# Fitting a nanobody to a loop and helix of acylphosphatase

A surface that mixes greasy and polar groups poses an awkward chemical problem. Covering its aromatic rings frees water, which is usually favorable, but covering the charges and backbone groups beside them carries a cost unless they find new partners. This site on acylphosphatase was such a mixture: a glycine-containing loop running into a helix that displayed an arginine among aromatic side chains.

Target sequence: MSDLASVQIAVYGLVQGVFFRYFTEQKARQLGLTGYVRNLPQEGTVEVRAEGERNKLETLINYLKVGPPTAKVTDVTTKWSEYTGGYFAFHIRH

Starting nanobody: QVQLVESGGGSVQPGGSLRLSCVVSGYTSSIIVTGWFRQVPGKGLEWVSGILPRSGTTYYADSVKGRFTISQDNAKNTVYLQMNSLKPEDTAMYYCAAEGLDPRTGSWEDYWGKGTQVTVSS

Predicted structure:
């Protein structure tokens, strides 16, 4: 049975100005996930909200722990919640 | 305002070479990373290569490692992509892209060129 979920993700490190949002968008779309990714400039972090199948969300989280080659990820935190169905696609927020 | 202008695309036989250029103009000191993306019709954007202007550190997608070389000439504000041993699957529209942070506002700025076509066929 499908186990749909939602997850809020924060990515720490040298993660802004390194094409991280485009890396995230590519991976999320390949996994069939919806949601968004954005930079939080004051915190120096990347924020991701993603929804879909739990196993696909876990796969995305593992990609984000590595990041694109231009990045240096030092930590990833997650907060799980119920699937909302509130996103049509995965997109970059500015 | 930063602008990116690509050139150097064209048609080449398999095994051939092309060198793409991306001239960066405007306020360039805010740029954190410059790189190349490509898009095959019917597919999403694929990141190809990147360079950090301050350190000169270079990065490559696995699909192009050993065949493509990104470089820069800071005196000319130009980033290059040397593409060797070209294959038909390298056929795509190639876009130069950059990310920077406006120091006045703290706002992220994304810059994209219009693209240059690379076609690899017999």
């Amino acid at each position: 049975m499908s186990d749909l979920a939602s997850v809020q993700i924060a990515v720490y490190g040298l993660v802004q100005g390194v094409f991280f949002r485009y890396f995230t968008e590519q991976k999320a779309r390949q996994l069939g996930l919806t949601g968004y990714v954005r930079n939080l400039p004051q915190e120096g972090t990347v924020e991701v909200r993603a929804e879909g199948e739990r196993n696909k969300l876990e796969t995305l989280i593992n990609y984000l722990k590595v990041g694109p080659p231009t990045a240096k990820v030092t930590d990833v935190t997650t907060k799980w919640s119920e699937y909302t169905g509130g996103y049509f696609a995965f997109h970059i927020r500015h | 305002q930063v602008q990116l202008v690509e050139s150097g695309g064209g048609s080449v036989q398999p095994g051939g070479s092309l060198r793409l250029s991306c001239v960066v103009s405007g306020y360039t000191s805010s740029i954190i990373v410059t790189g190349w993306f490509r898009q095959v019709p019917g597919k999403g954007l694929e990141w190809v290569s990147g360079i950090l202007p301050r350190s000169g550190t270079t990065y490559y997608a696995d699909s192009v490692k050993g065949r493509f070389t990104i470089s820069q000439d800071n005196a000319k504000n130009t980033v290059y992509l040397q593409m060797n041993s070209l294959k038909p699957e390298d056929t795509a529209m190639y876009y130069c892209a950059a990310e920077g942070l406006d120091p006045r506002t703290g706002s992220w700025e994304d810059y994209w060129g219009k693209g240059t076509q690379v076609t690899v066929s017999s």

Residues are numbered sequentially along each chain, with no antibody numbering scheme. All structures and binding changes here were computational predictions, and none was observed in an experiment.

In the starting model, the nanobody's CDR1 lay along target residues G17 to F19, its CDR3 reached the loop and the helix residues R21 and Y22, and its CDR2 met a second loop at P69 and T70. Each mutant was built from, and compared with, the best design so far, called the template. All swaps were in the nanobody.

## The central loop and the start of the helix

The first mutant combined Y59K, E99K and D110R, and it ranked lower than the template. The model could not place it reliably. In the template, E99 and D110 of CDR3 had both formed salt bridges with the target's R21, so making them positive plausibly turned attraction into repulsion. The CDR2 ring resting on the target's P69 and T70 was also gone.

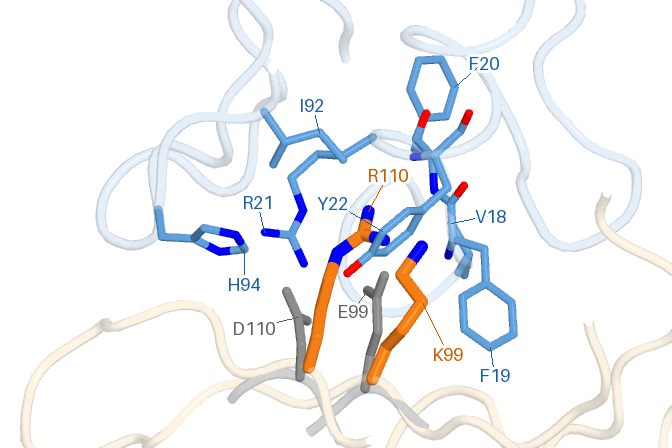
E99K and D110R laid onto the template's pose near the target's F19, R21 and Y22, with old side chains gray, new ones orange and target residues blue. These views use one predicted model apiece and draw its polar contacts as dashes; only those that persist from model to model count as bonds in the text.

I32L, R54I and E99D together also made a poorer predicted binder. The nanobody's I32 had touched the target's G17, while its R54 had no lasting contact. Aspartate kept the charge at 99 but shortened its reach, a possible cause that could not be checked without a trustworthy pose.

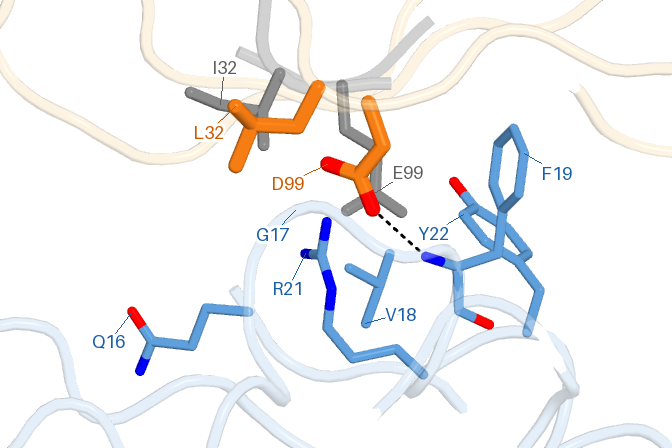
E99D and I32L beside the target's G17, F19 and R21.

Three adjacent CDR1 swaps, V33P, T34P and G35L, underperformed in silico. The nanobody's V33 had lain against the target's G17, V18 and F19, and the next two residues only grazed F19. No convincing complex emerged. Proline restricts the backbone and removes its NH donor, so two in a row may have distorted this stretch.

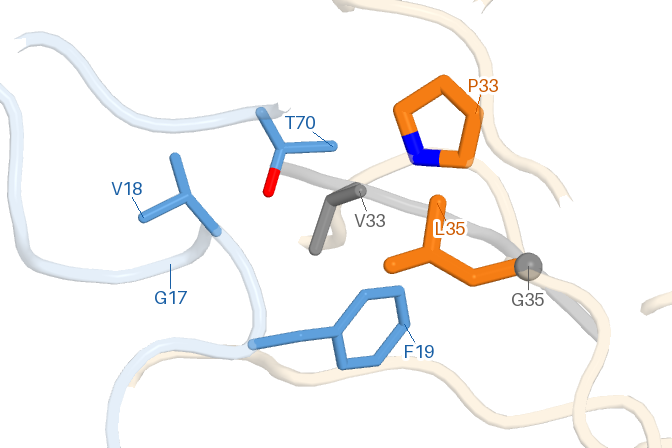
V33P and G35L laid onto the template's pose, with the target's G17, V18, F19 and T70.

Pairing I32T with G106R was predicted to strengthen binding greatly. Threonine kept isoleucine's contact with the target's G17 and added a hydrogen bond to its backbone. Glycine leaves its backbone accessible, which suits a small polar partner. R106 in CDR3 merely brushed the target's P41, making T32 the likelier contributor. Both swaps entered the template.

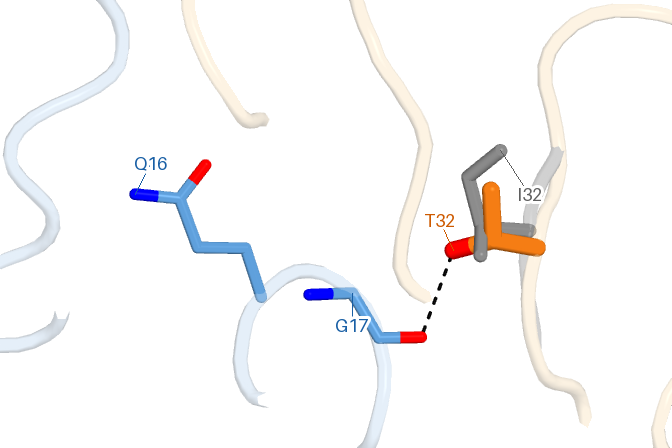
I32T next to the target's Q16 and G17.

## CDR3 and the edges of the site

The CDR3 swaps S107Y, W108L and D110F outperformed the template in silico. Y107 reached the target's H94, where serine had made no steady contact. L108 stayed against the target's Q16 and G17, giving up tryptophan's hydrogen bond to Q16 and its contact with N39 but gaining a backbone hydrogen bond to R21.

F110 traded aspartate's salt bridge to R21 and hydrogen bond to Y22 for packing among the target's F19, R21, Y22 and I92, whose rings and aliphatic carbons suit a phenyl group. Elsewhere, the nanobody's E99 gained a hydrogen bond to the target's V18 backbone while leaving F19, and its W112 lost one to Y22. Broader nonpolar contact may have outweighed these losses. All three swaps were carried forward.

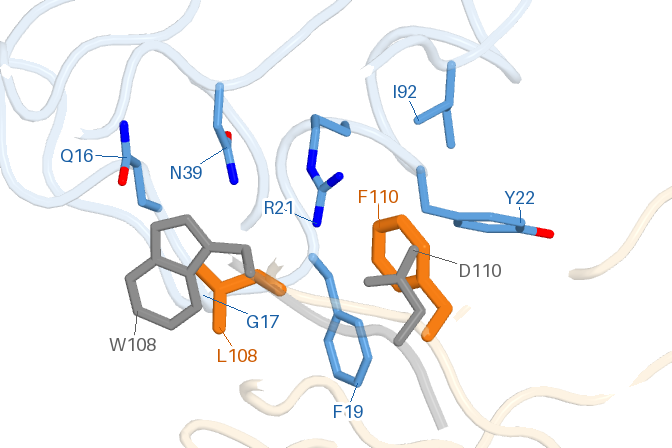
W108L and D110F among the target's Q16, F19, R21, Y22 and I92.

Y59F, A97L and Y107L were predicted to be harmless as a set, ranking about level with the template, which stayed. Each new residue kept its predecessor's target partners: P69 and T70 for position 59, F19 for 97, and H94 for 107. These positions seemed to allow some nonpolar variation, although opposing effects could have cancelled.

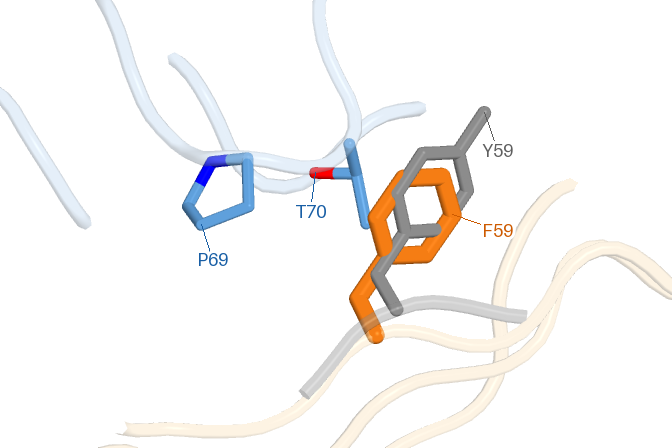
Y59F against the target's P69 and T70.

The mutant with V33I, Y59L and F110P ranked far lower. I33 shifted from the target's G17 toward T70, and L59 kept T70 but lost P69. P110 only skimmed the target's R21 and I92, no longer covering F19 or Y22. The nanobody's E99 regained contact with F19, but the loss of two well-seated rings probably mattered more.

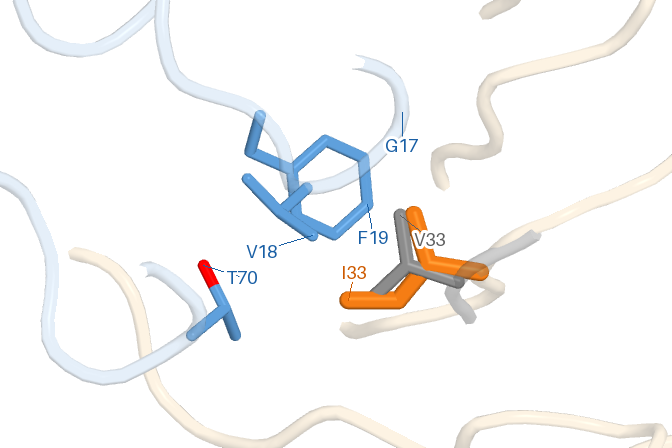
V33I with the target's G17, V18, F19 and T70.

G100A and R106G, both in CDR3, were predicted to be helpful and passed into the template. Neither position held a steady target contact before or after. The nanobody's E99 picked up contact with the target's F19 and lost a hydrogen bond to the G17 backbone, which did not explain the gain. Alanine may have steadied the loop. Restoring G106 also suggested that arginine had not been essential to the earlier improvement.

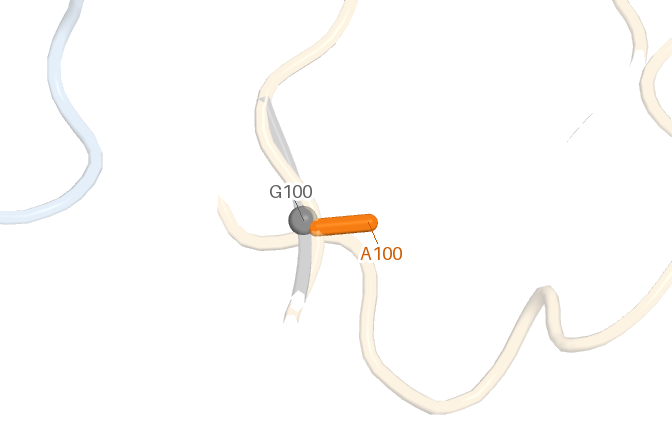
G100A, with no target residue close enough to be drawn.

With A98L and L108Q, the ranking was essentially unchanged, and so was the template. Position 98 still just grazed the target's F19. Q108 touched the target's G17, where leucine had touched Q16, and kept the backbone hydrogen bond to R21, which needs no particular side chain. The nanobody's V33 gained contact with the target's T70, while its E99 lost the bond to V18.

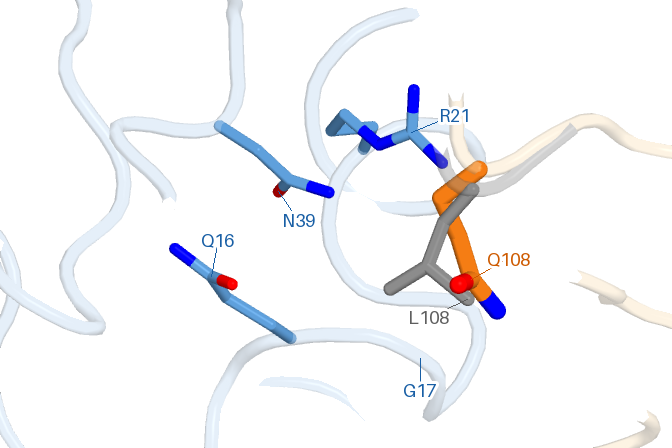
L108Q near the target's Q16, G17, R21 and N39.

## The proline loop and the rim around H94

Combining T34Y in CDR1 with Y59F in CDR2 gave a better predicted binder, which became the template. The contacts offered little explanation. Y34, like threonine, hardly touched the target's F19, and the nanobody's E99 lost its contact with that ring. F59 lay on the target's P69 and T70 as tyrosine had. Since Y59F had already appeared in a neutral mutant, Y34 may have helped from within the nanobody, but neither swap was tried alone.

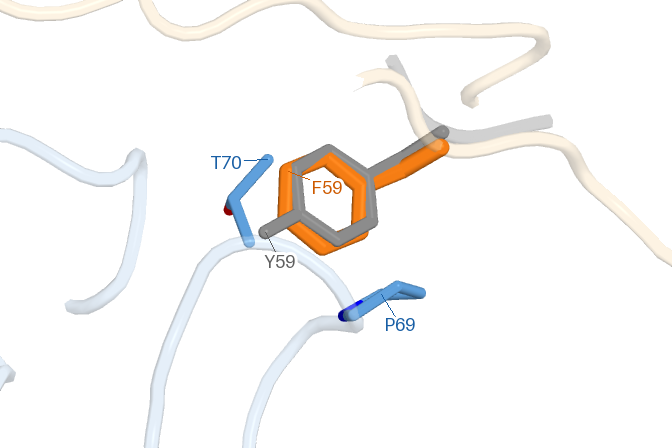
Y59F beside the target's P69 and T70.

G35L, F59T and Y107F were predicted to be very harmful together, and the complex could not be modelled with confidence. Threonine removed the ring that had covered the target's P69, while leucine added bulk where glycine had sat close to the target's F19. Either seemed a likelier cause than dropping a hydroxyl from the ring facing the target's H94.

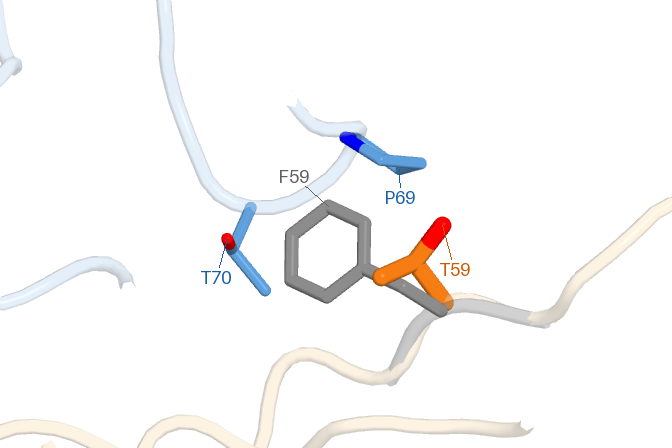
F59T laid onto the template's pose at the target's P69 and T70.

F59W with L108V underperformed by a wide margin in silico. Tryptophan kept contact with the target's P69 and T70 and even added a hydrogen bond to the P69 backbone. Valine preserved the backbone bond to the target's R21 but no longer reached Q16, and the nanobody's E99 touched F19 again. Valine may have been too short, since tryptophan, leucine and glutamine at 108 had each reached the central loop, or the larger ring at 59 may have fitted poorly.

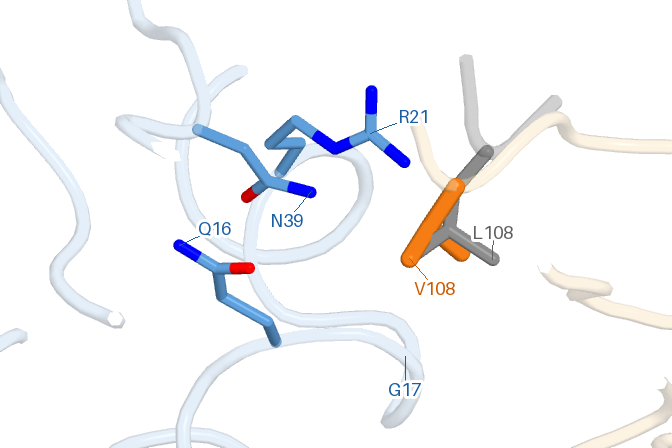
L108V with the target's Q16, G17, R21 and N39.

Y34Q and Y107V were predicted to weaken binding. Position 34 remained at the fringe of the target's F19, but valine lost the hold on H94 that both tyrosine and leucine had managed. New contacts from the nanobody's E99 to F19 and L108 to G17 did not compensate. Reach at 107 may have mattered, as may the ring at 34.

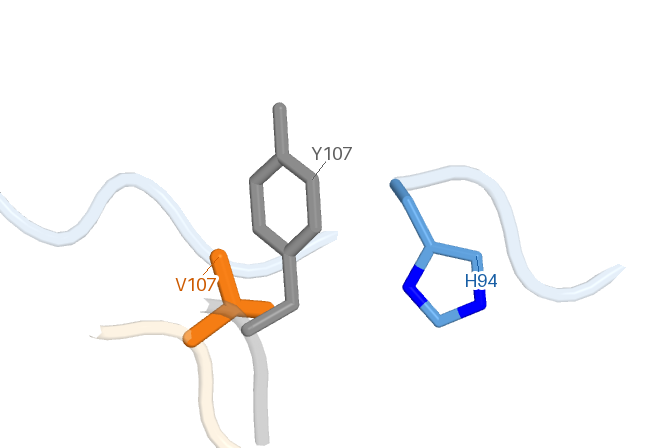
Y107V and the target's H94.

## Around the target's R21

F59A, E99L and Y107F produced a far poorer predicted binder with no dependable pose. In this template, the nanobody's E99 hydrogen-bonded to the backbone of the target's G17, V18 and F19 and formed a salt bridge with R21. Leucine could do neither, and would probably have covered those polar groups without satisfying them. Alanine also stripped away the ring facing the target's P69.

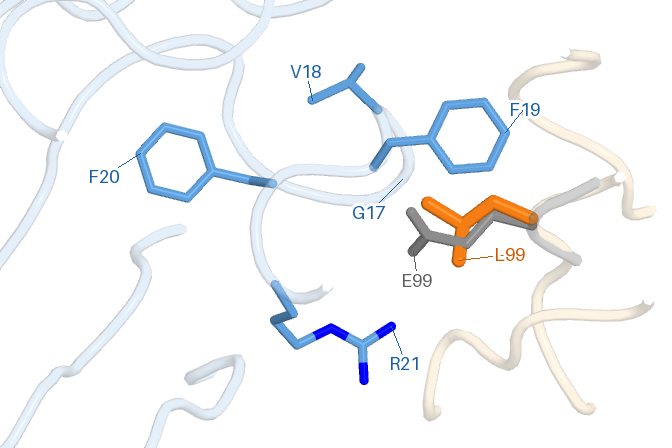
E99L laid onto the template's pose, with target residues G17 through R21.

Y34I, E99I and E109Y ranked much lower, and their placement was likewise uncertain. The nanobody's Y34 had made only a glancing contact with the target's F19, as had its E109 with R21 and H94. Suspicion therefore fell mainly on isoleucine at 99, another hydrocarbon replacing a well-connected carboxylate.

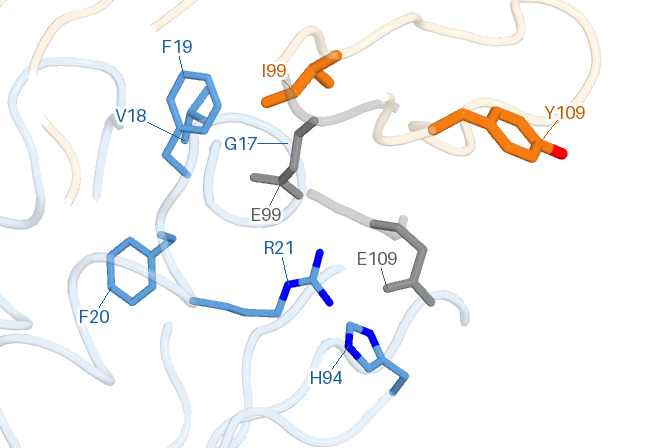
E99I and E109Y near the target's G17, F19, R21 and H94.

The pair E99D and F110R was predicted to weaken binding sharply, leaving no credible pose to inspect. Aspartate shortened the acid that had met the target's loop backbone. Arginine replaced the ring nestled among the target's F19, Y22 and I92 and put a positive charge beside R21. Both were plausible causes.

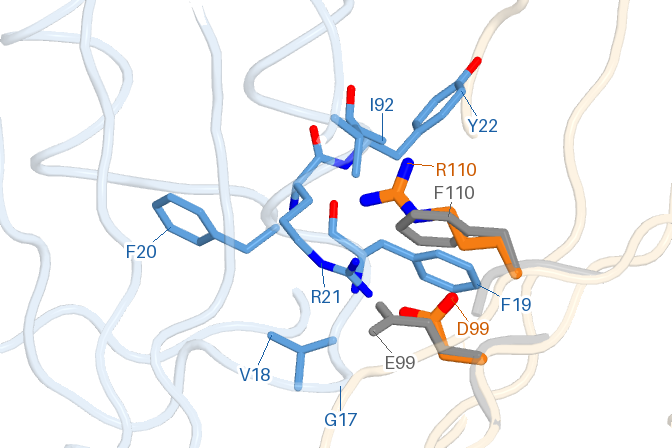
E99D and F110R laid onto the template's pose, with the target's F19, R21, Y22 and I92.

F59Y, A97L and Y107E fell far below the template in the ranking. Y59 still covered the target's P69 and T70, and L97 still met F19, but E107 scarcely reached H94. Because Y59 and L97 had each been tolerated in earlier designs, the glutamate was the main suspect, having exchanged a packed ring for a charge with no evident partner.

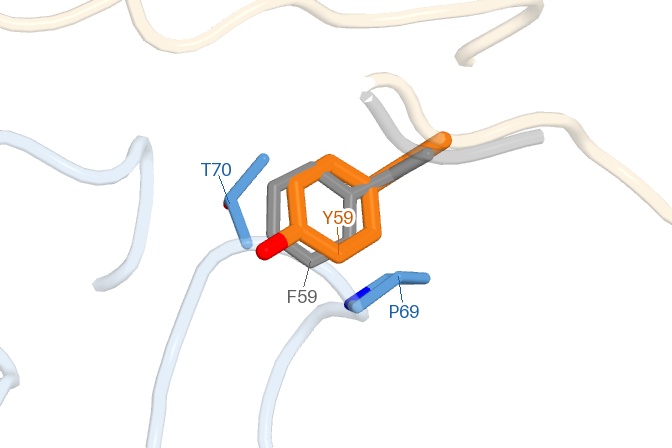
F59Y at the target's P69 and T70.

Y34D, E109W and F110Y underperformed badly in silico. W109 settled against the target's H94, which glutamate had only brushed. Y110 kept contact with the target's F19 and R21 and hydrogen-bonded to the backbone of R21 and Y22, but lost phenylalanine's packing against Y22 and I92. The nanobody's E99 regained F19. The lost packing may have outweighed the new bonds, or D34, still at the edge of F19, may have put a charge in an unsuitable place.

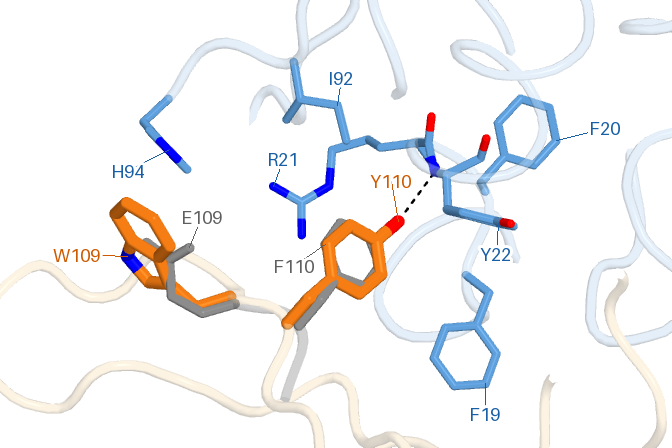
F110Y and E109W near the target's F19, R21, Y22, I92 and H94.

T32L with E99D was predicted to be strongly harmful. Leucine still touched the target's G17 but could not make threonine's hydrogen bond. Aspartate kept the salt bridge with the target's R21 and lay against G17 and F19, yet lost glutamate's hydrogen bonds to the backbone of G17, V18 and F19. Charge pairing and contact thus survived while the backbone bonds vanished, suggesting that those bonds mattered.

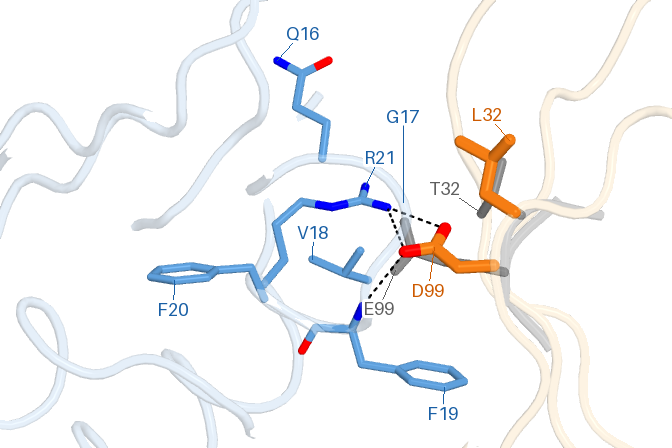
E99D and T32L along target residues Q16 through R21.

## What the site asks of a binder

The best design overall carried I32T, T34Y, Y59F, G100A, S107Y, W108L and D110F. It ranked far higher than the starting nanobody, and its interface was predicted with confidence.

Final nanobody: QVQLVESGGGSVQPGGSLRLSCVVSGYTSSITVYGWFRQVPGKGLEWVSGILPRSGTTFYADSVKGRFTISQDNAKNTVYLQMNSLKPEDTAMYYCAAEALDPRTGYLEFYWGKGTQVTVSS

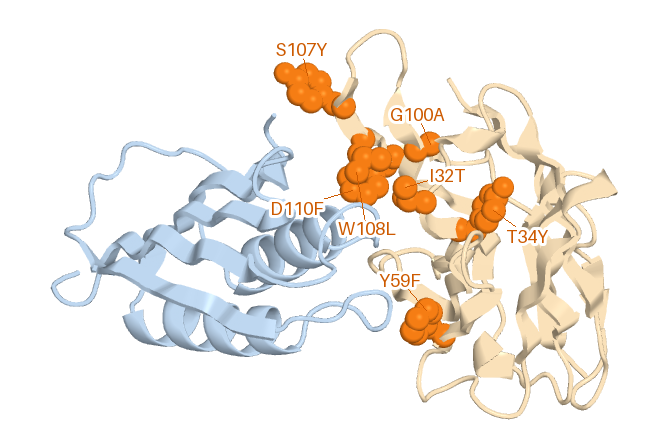
The whole final complex, with the target pale blue, the nanobody pale orange and side chains that differ from the start shown as orange spheres.

The predictions favored polar partners for the target's central loop backbone. That meant a small hydroxyl side chain at nanobody position 32 for G17, and glutamate at 99, long enough to engage the backbone while pairing with R21. Every mutant that replaced E99 ranked lower, even with aspartate, although each carried other swaps too.

Around that polar center, the models preferred nonpolar cover. The nanobody's F110 sat among the target's F19, R21, Y22 and I92. Its V33 and A97 also met F19, while framework residues F37, L45 and W112 lay against Y22. A six-membered ring at 59, alongside framework W47, suited the target's P69. The favored side chains at 107 and 108 were uncharged and long enough to reach the target's H94 and central loop, respectively. Y34 and A100 came with improvements that their contacts did not explain.

The predictions argued against positive charge facing the target's R21, a shorter or hydrophobic residue at nanobody position 99, prolines or extra bulk at 33 to 35, and giving up the rings at 59 and 110. They also showed that a new hydrogen bond was no guarantee of a higher rank, especially when packing was lost in the same mutant.